# Antibody replacements against ribosomal protein L30

The surface this antibody covers is a stretch of beta strands, the loops beside them and a little of one helix, with lysines and arginines set among small hydrophobic side chains. It belongs to the target, 50S ribosomal protein L30 from Alphaproteobacteria. All structures and binding outcomes here come from computer prediction, not measurement.

Target sequence: MGTIKVTQVKSPIGRRKDQRETLVGLGLNKLHRTRVLADNPATRGRVEKVKHLVVFETLDGAETAKG

Starting antibody Fv: VH: QVQLPESGPRLVKPSETLSLTCSVSGESVTNSNSVWTWIRQHPGKGLEWIGNIFLPEYPNYSPSLKTRLTISIDTSKNQFYLRLNSATAADTAVYYCARANLMPISPGEYDTAMDVWGQGTTVTVSS VL: DIVMTQSPLSLPVTPGEPASISCRSSQSLVDLFGNFLLDWYLQKPGQSPQLLIYLNSNRFSGVPDRFSGSGSGTYFTLKISRVEAEDVGVYYCMQTLEDPYTFGQGTKVEIK

The two are predicted to dock like this:
Amino acid sequence: MGTIKVTQVKSPIGRRKDQRETLVGLGLNKLHRTRVLADNPATRGRVEKVKHLVVFETLDGAETAKG
Amino acid sequence: QVQLPESGPRLVKPSETLSLTCSVSGESVTNSNSVWTWIRQHPGKGLEWIGNIFLPEYPNYSPSLKTRLTISIDTSKNQFYLRLNSATAADTAVYYCARANLMPISPGEYDTAMDVWGQGTTVTVSS
Amino acid sequence: DIVMTQSPLSLPVTPGEPASISCRSSQSLVDLFGNFLLDWYLQKPGQSPQLLIYLNSNRFSGVPDRFSGSGSGTYFTLKISRVEAEDVGVYYCMQTLEDPYTFGQGTKVEIK
Repeated sequence: MGTIKVTQVKSPIGRRKDQRETLVGLGLNKLHRTRVLADNPATRGRVEKVKHLVVFETLDGAETAKG
Repeated sequence: QVQLPESGPRLVKPSETLSLTCSVSGESVTNSNSVWTWIRQHPGKGLEWIGNIFLPEYPNYSPSLKTRLTISIDTSKNQFYLRLNSATAADTAVYYCARANLMPISPGEYDTAMDVWGQGTTVTVSS
Repeated sequence: DIVMTQSPLSLPVTPGEPASISCRSSQSLVDLFGNFLLDWYLQKPGQSPQLLIYLNSNRFSGVPDRFSGSGSGTYFTLKISRVEAEDVGVYYCMQTLEDPYTFGQGTKVEIK
């Protein structure tokens, strides 16, 4: 089971209410705040809805072991 | 050990462009854990955040400087830049580059803080 | 812009003495998770700033435990339990809640 690292890169100002709420639901309401979340269809769906406001990358379990 | 030496002309004439380079060693400038930041300090005064850049695509600028300011990344040289147009005496300062790196809040939650700073470079805007 | 106000601006201390620096913000610095988005930096004479405390109370790696941060809402304090000669310099608080990030005006700590 993998994880996805999601970073907010744009403000939701001027965006639809559902996009702002989705971003907050991911735990993102500040530029450069980063969340590591389970990689599952629900998370992917939320990220897709706000893909223009975030950057994400899939993390392998090996990356967390370095740290 | 990440190091961030700043470089560029130390004297800039009014109305000309102030241009500085931060050379990043020990880490890729495209590292997704890092936000590359410019800070300045006016003579005898405190610190002022100028702006930052995350990946080449996402610069952010202080509103007071936004109309004159460009921050960019050159991935092939592993450098990021400050360009401030139409310089005035008010832009005289020591300029620092800094890395804002991920800091843990709780499991899986991170914000950034400036954990590595360059040595600073003095730029004087004078005729 | 969020205004950050430090007090005192100058703080003469005797080595071994405790020191306390306050920082007030023009609005609450709380985030959705209850964290306070305020960092502390020290600029020693002739040096670049260095990170001491992030997110109000978290000591950055390598910072001695005589440094501690606390506070909530709009009022924050950095304490040095026993000042050492190497602690002289200018201390800055900085909010990271919203752009532009803003610093306090600095507190100069010096040996008297």

Residues are numbered sequentially along each chain, and the antibody's are marked heavy or light. Each trial is made on, and compared with, the incumbent, the best design so far.

## Trial 1: heavy N33E + light D31Y

What happens when heavy N33E and light D31Y are made together?

Result: Computed binding goes down sharply. In the incumbent, heavy N33 in CDR-H1 hydrogen-bonds to target K5, and light D31 in CDR-L1 forms a salt bridge with target R33. The variant cannot be placed reliably. Tyrosine lacks the charge for that bridge, but either replacement could be responsible.

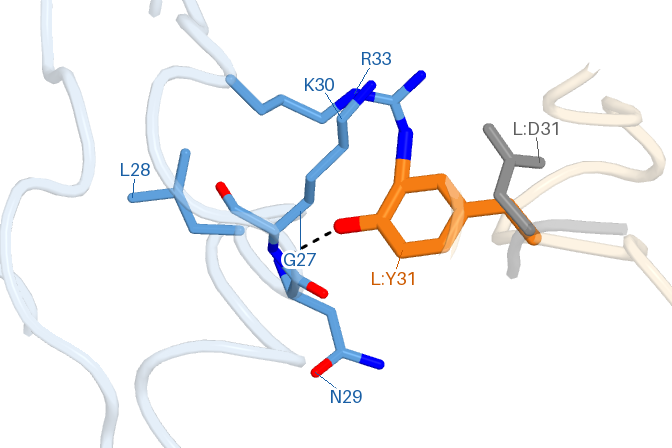
Light D31Y near target G27, L28, N29, K30 and R33, with the old side chain gray, the new one orange and the target's residues blue. Here and below, any dashes link polar atoms that lie close in one sampled model; the discussion ignores those that don't recur across predictions.

## Trial 2: heavy Y58V

How does heavy Y58V, in CDR-H2, fare?

Result: It is predicted to be very damaging. The tyrosine lies against target V9, K10 and V55, whereas the valine variant has no dependable binding arrangement. Valine is probably too short to cover the same patch.

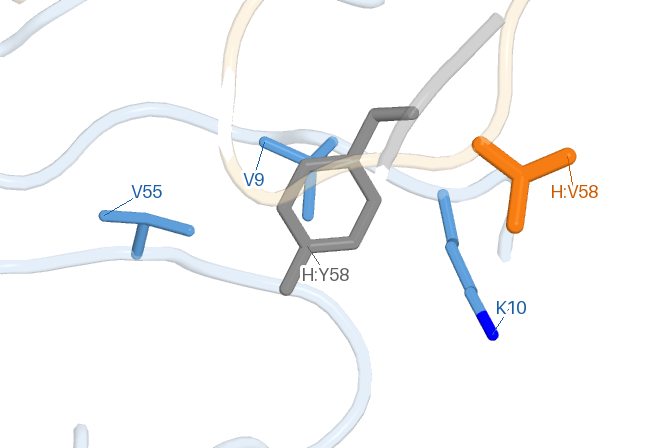
Heavy Y58V laid onto the earlier design's pose, with target V9, K10 and V55.

## Trial 3: light N35Y

What does light N35Y do in CDR-L1?

Result: It is predicted to be advantageous. The asparagine has no lasting contact with the target, and the tyrosine just grazes target R33. Aromatic rings can sit well beside arginine, though so faint a contact hardly explains the gain. Light N35Y is carried forward in the new incumbent.

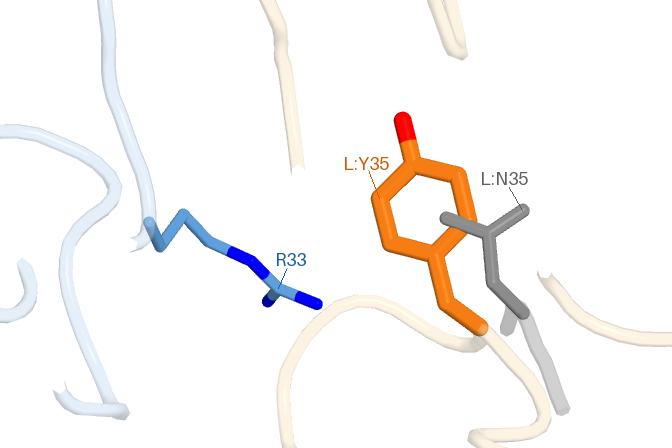
Light N35Y beside target R33.

## Trial 4: light D31N

What follows from light D31N, an acid exchanged for its amide?

Result: The variant is expected to be a much weaker binder. The aspartate rests against target N29 and pairs with target R33; with asparagine, the model finds no convincing complex. Because the two side chains have nearly the same shape, the lost negative charge is the likely cause.

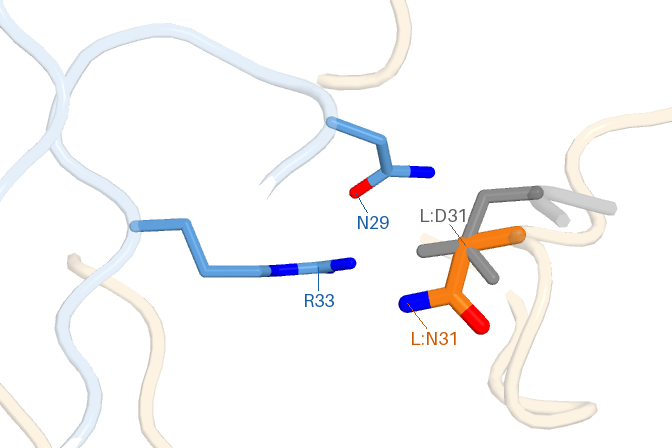
Light D31N laid onto the earlier design's pose, with target N29 and R33.

## Trial 5: heavy Y110N + light F33H

How does the combination of heavy Y110N and light F33H do?

Result: The calculation strongly disfavors it. Heavy Y110 in CDR-H3 makes a backbone-to-backbone hydrogen bond with target T34 and leans on target V36. Light F33 in CDR-L1 covers target V24, G27 and N29. The variant's placement is uncertain. Both new side chains are smaller and more polar, which may weaken packing, but their effects cannot be separated.

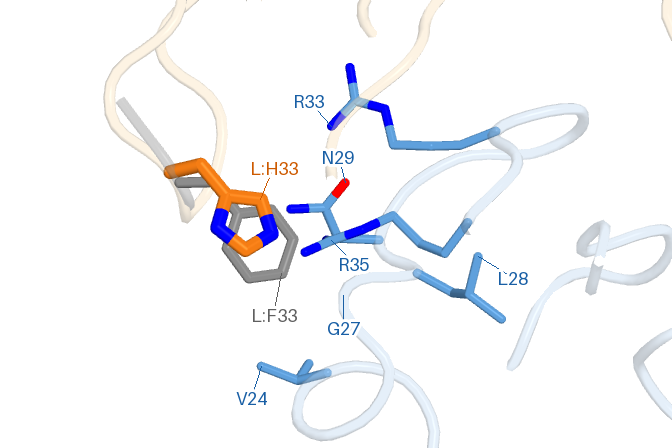
Light F33H with target V24, G27, L28, N29, R33 and R35.

## Trial 6: heavy Y110W

And what of heavy Y110W, a larger aromatic?

Result: This replacement is predicted to diminish binding. The backbone hydrogen bond to target T34 survives, while the packing moves from target V36 to T34. Tryptophan may fit this edge less well than tyrosine, although the contacts give no clear cause.

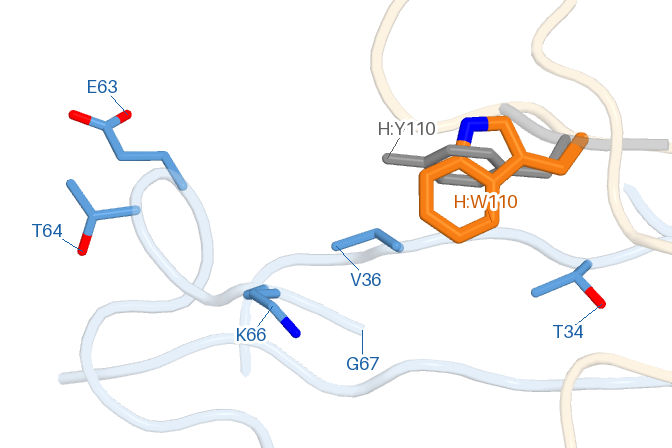
Heavy Y110W with target T34, V36, E63, T64, K66 and G67.

## Trial 7: heavy M103G + light L55E

What comes of heavy M103G in CDR-H3 with light L55E in CDR-L2?

Result: Computed binding falls a long way. Heavy position 103 has no stable target contact before or after, and light position 55 loses a faint touch on target R33.

Elsewhere, heavy L102 moves from target T34 to H32, and light D31 gains a hydrogen bond to target N29. Heavy G108 loses its backbone bond to target V36, and heavy Y58 leaves target K10. Glycine might loosen CDR-H3, but this pair does not isolate it.

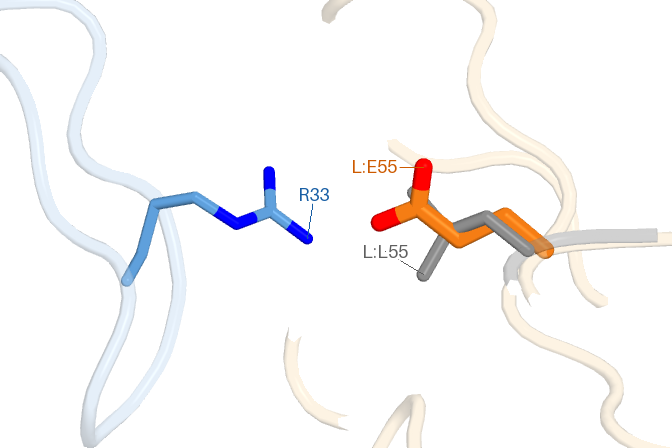
Light L55E beside target R33.

## Trial 8: heavy V35S

What is the effect of heavy V35S in CDR-H1?

Result: It is predicted to be highly damaging. Valine sits against target H32, and serine does not maintain that contact. Heavy N52 and Y58 pick up hydrogen bonds to that histidine, while the backbone bond of heavy Y110 shifts from target T34 to R35. Heavy Y58 also stops packing against target K10, as does heavy E109 against target R35. Valine's compact nonpolar shape may help keep the neighboring loops aligned.

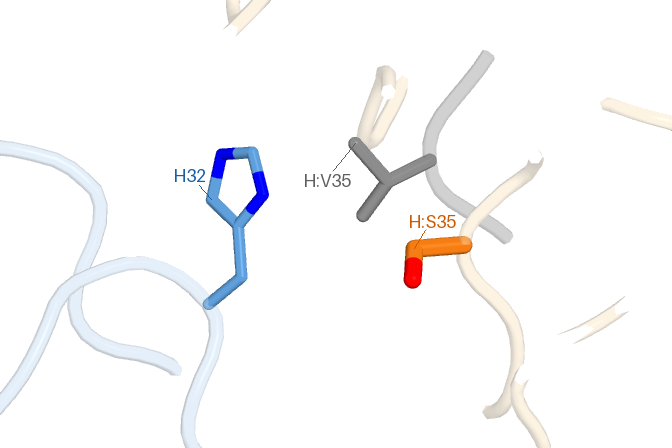
Heavy V35S beside target H32.

## Trial 9: heavy V35Y + heavy Y58V

What if heavy V35Y and heavy Y58V trade valine and tyrosine between the two sites?

Result: A far weaker binder is expected. The incumbent's heavy V35 meets target H32 and its heavy Y58 spans target V9, K10 and V55, but the variant yields no trustworthy arrangement. Heavy Y58V alone already causes a large predicted loss, so little can be learned about heavy V35Y.

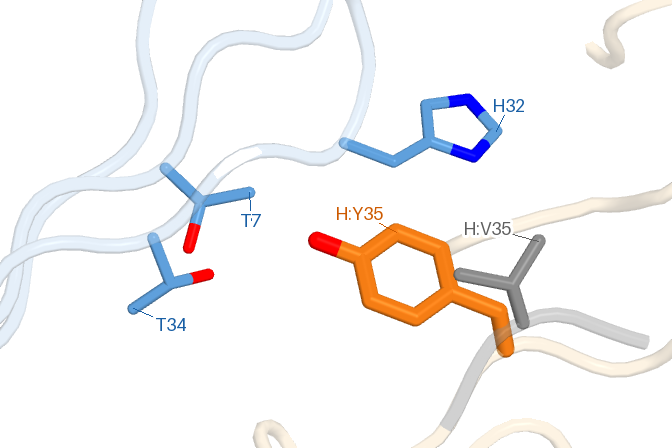
Heavy V35Y with target T7, H32 and T34.

## Trial 10: heavy Y58L + heavy G108P

Where does heavy Y58L lead when joined by heavy G108P?

Result: The pair is heavily disfavored by the calculation. No reliable complex emerges to show what becomes of the tyrosine's patch, or of the backbone bond between heavy G108 in CDR-H3 and target V36. Leucine lacks a broad ring, and proline restricts the backbone and has no amide hydrogen to donate. Either could matter.

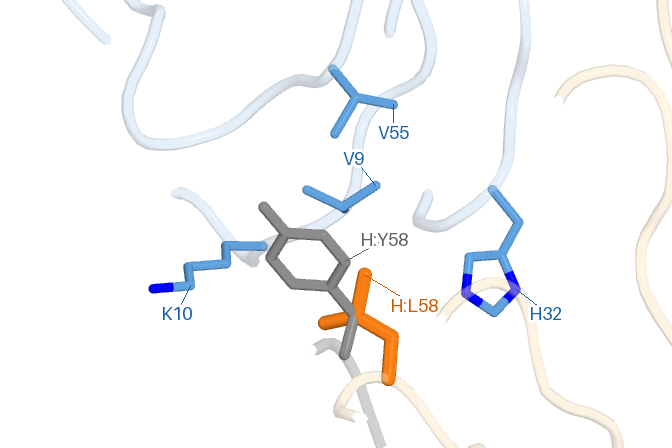
Heavy Y58L with target V9, K10, H32 and V55.

## Trial 11: heavy Y58Q

How does a flexible polar side chain perform in heavy Y58Q?

Result: It is predicted to diminish binding greatly. Glutamine keeps none of the tyrosine's contacts with target V9, K10 and V55. Heavy E57 moves in against V9 and forms a salt bridge with K10. Heavy Y110 gains a backbone bond to target R35, but heavy E109 loses its bridge to that arginine. Taken with the valine result, this suggests the patch suits a broad aromatic ring.

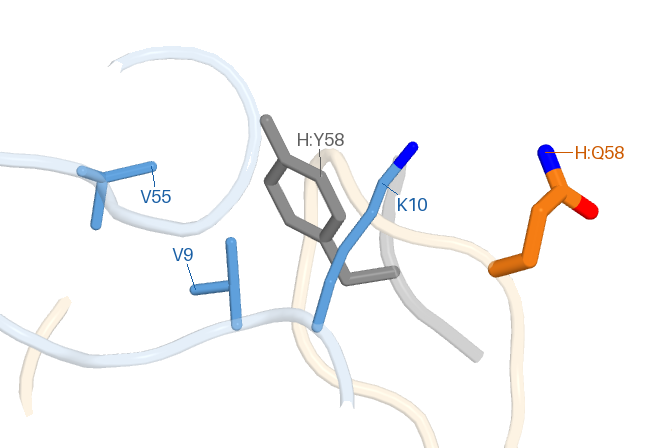
Heavy Y58Q with target V9, K10 and V55.

## Trial 12: heavy V35Q + heavy L55A

What do heavy V35Q and heavy L55A do together?

Result: Computed binding drops steeply. Heavy position 55, in CDR-H2, has no persistent target contact in either design. The glutamine touches target H32, as valine does, and also hydrogen-bonds to its backbone.

However, the antibody shifts. Heavy N52, Y58 and N60 gain contacts with that histidine, while heavy G108 and Y110 lose their backbone bonds to target V36 and T34, and heavy D111 loses its salt bridge to target R33. The new contacts apparently cannot make up for the disturbed CDR-H3, whichever replacement is the cause.

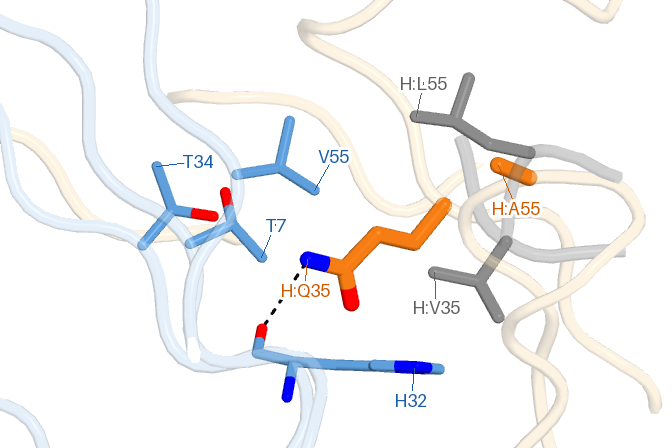
Heavy V35Q + heavy L55A with target T7, H32, T34 and V55.

## Trial 13: heavy D111Q

What changes with heavy D111Q in CDR-H3?

Result: The design is expected to be a weaker binder. The aspartate lies against target R33 and forms a salt bridge with it. Glutamine touches target K30 and R33 but offers the arginine only a neutral hydrogen bond, probably a poorer match for its charge. Light Y101 also takes over from light T96 in hydrogen-bonding to target K30.

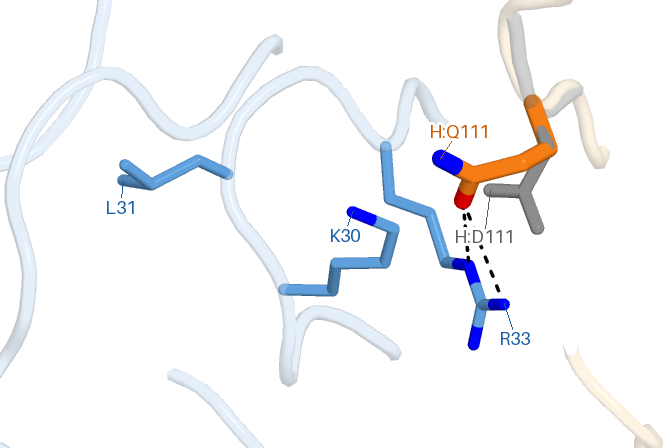
Heavy D111Q with target K30, L31 and R33.

## Trial 14: heavy T112I + light D99L

How do heavy T112I in CDR-H3 and light D99L in CDR-L3 fare?

Result: Together they are predicted to boost binding. The threonine only brushes target H32, and the aspartate only brushes target L31. Isoleucine and leucine settle against those respective residues, although light T96 loses a backbone hydrogen bond to target K30. Added nonpolar contact plausibly explains the gain, but neither replacement can be credited alone. Both join light N35Y in the incumbent.

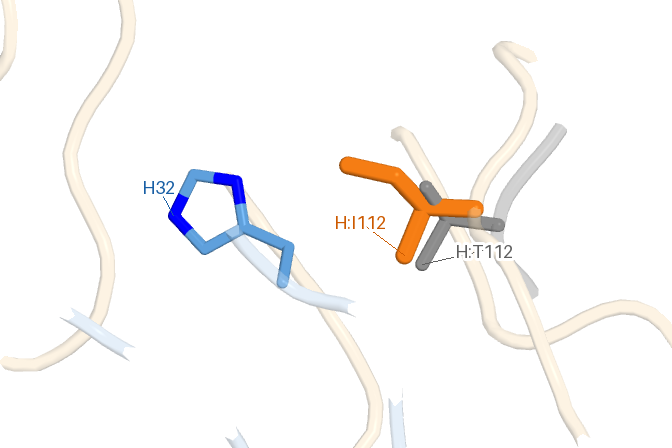
Heavy T112I beside target H32.

## Trial 15: light F36L + light L37N

What happens in CDR-L1 with light F36L and light L37N?

Result: The pair is predicted to be tolerated, with little net change. Light position 36 makes no regular target contact either way. Light N37 keeps the leucine's contact with target K30 and adds hydrogen bonds to target K30 and R33.

Heavy N52, light D31 and light T96 also gain contacts, while heavy F54, Y58 and D111 lose packing against target H32, K10 and R33, respectively. The gains and losses may cancel, and the incumbent stays.

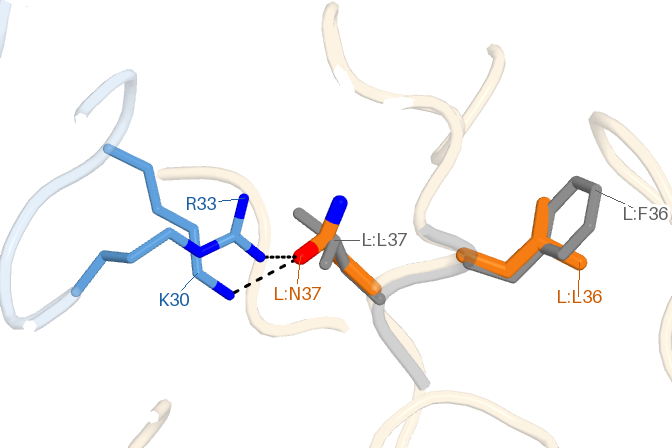
Light F36L + light L37N with target K30 and R33.

## Trial 16: heavy Y58V

What does heavy Y58V do on the present incumbent?

Result: Computed binding goes down, though less severely than in trial 2. Where tyrosine covers target V9, K10 and V55, valine just reaches V9. This supports the inference that it is too small for the patch.

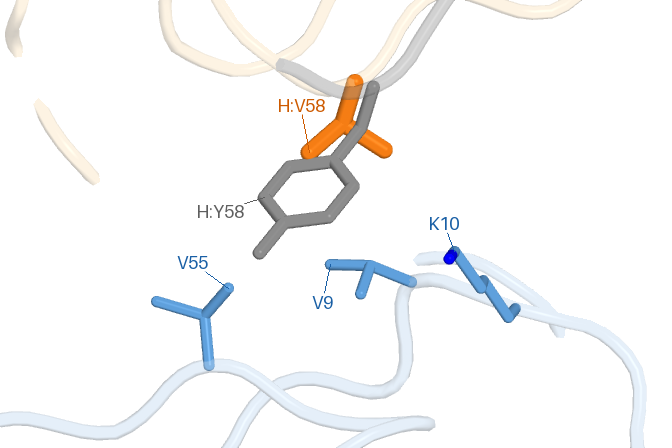
Heavy Y58V with target V9, K10 and V55.

## Trial 17: light D31E

What is the effect of lengthening the acid with light D31E?

Result: Computed binding is essentially unchanged, so the incumbent is kept. Glutamate preserves the salt bridge to target R33. Light L32 gains contact with target V24, and light T96 loses a hydrogen bond to target K30. Set beside the asparagine result, this suggests that charge matters more than exact length.

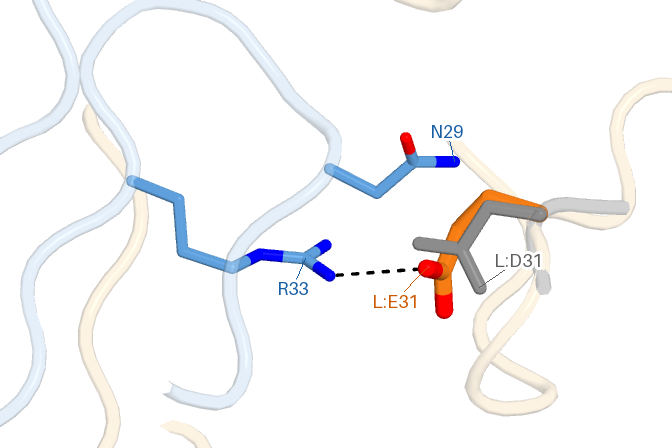
Light D31E with target N29 and R33.

## Trial 18: light D31E + light F60A

What if light D31E is paired with light F60A in CDR-L2?

Result: The calculation neither favors nor disfavors the pair. The bridge to target R33 holds, and light L32 and T96 change as in trial 17. Neither phenylalanine nor alanine at light position 60 engages the target consistently, which probably explains why removing the ring makes little difference. Neither replacement is adopted.

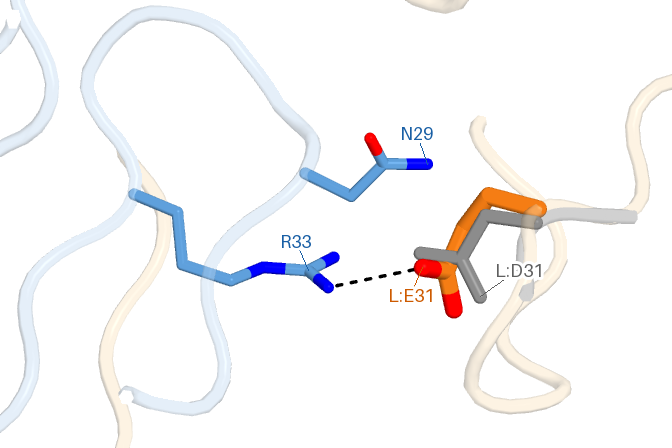
Light D31E with target N29 and R33.

## The final design

The best design overall comes from trial 14 and carries light N35Y + heavy T112I + light D99L. It is predicted to bind better than the start, and its interface is modelled with confidence.

Final sequence: VH: QVQLPESGPRLVKPSETLSLTCSVSGESVTNSNSVWTWIRQHPGKGLEWIGNIFLPEYPNYSPSLKTRLTISIDTSKNQFYLRLNSATAADTAVYYCARANLMPISPGEYDIAMDVWGQGTTVTVSS VL: DIVMTQSPLSLPVTPGEPASISCRSSQSLVDLFGYFLLDWYLQKPGQSPQLLIYLNSNRFSGVPDRFSGSGSGTYFTLKISRVEAEDVGVYYCMQTLELPYTFGQGTKVEIK

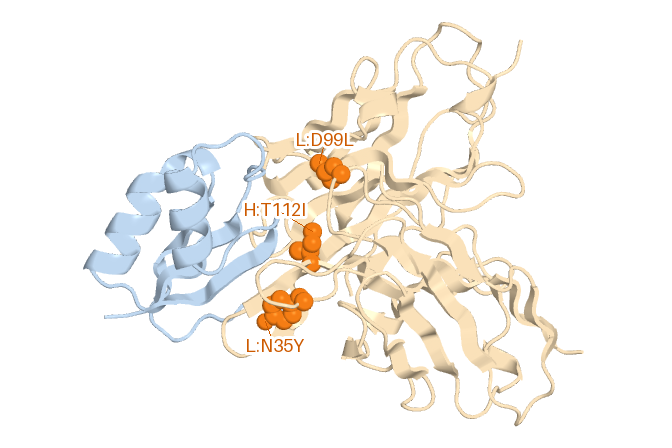
The whole final complex, with the target pale blue, the antibody pale orange and the side chains that differ from the start as orange spheres.

## What does this target want from a binder?

The predictions favor acids around target R33: aspartate or glutamate at light 31, and aspartate at heavy 111, which also pairs with target K30 in the final model. They favor tyrosine at heavy 58 over target V9, K10 and V55, compact valine at heavy 35 against target H32, and tyrosine over tryptophan at heavy 110. Tyrosine at light 35 is favored too, as is the combination of heavy I112 and light L99 against target H32 and L31.

The modelled interface also rests on backbone bonds from heavy G108 and Y110 to target V36 and T34, the bridge from heavy E109 to target R35, aromatic packing by heavy F54 and light F33, and hydrogen bonds from heavy S32 and N33 to target K5. These contacts are not tested individually.

The predictions argue against neutralizing the acids that face target R33, shrinking heavy Y58, putting serine at heavy 35, or accepting new hydrogen bonds at the cost of CDR-H3's pairing with the target strand.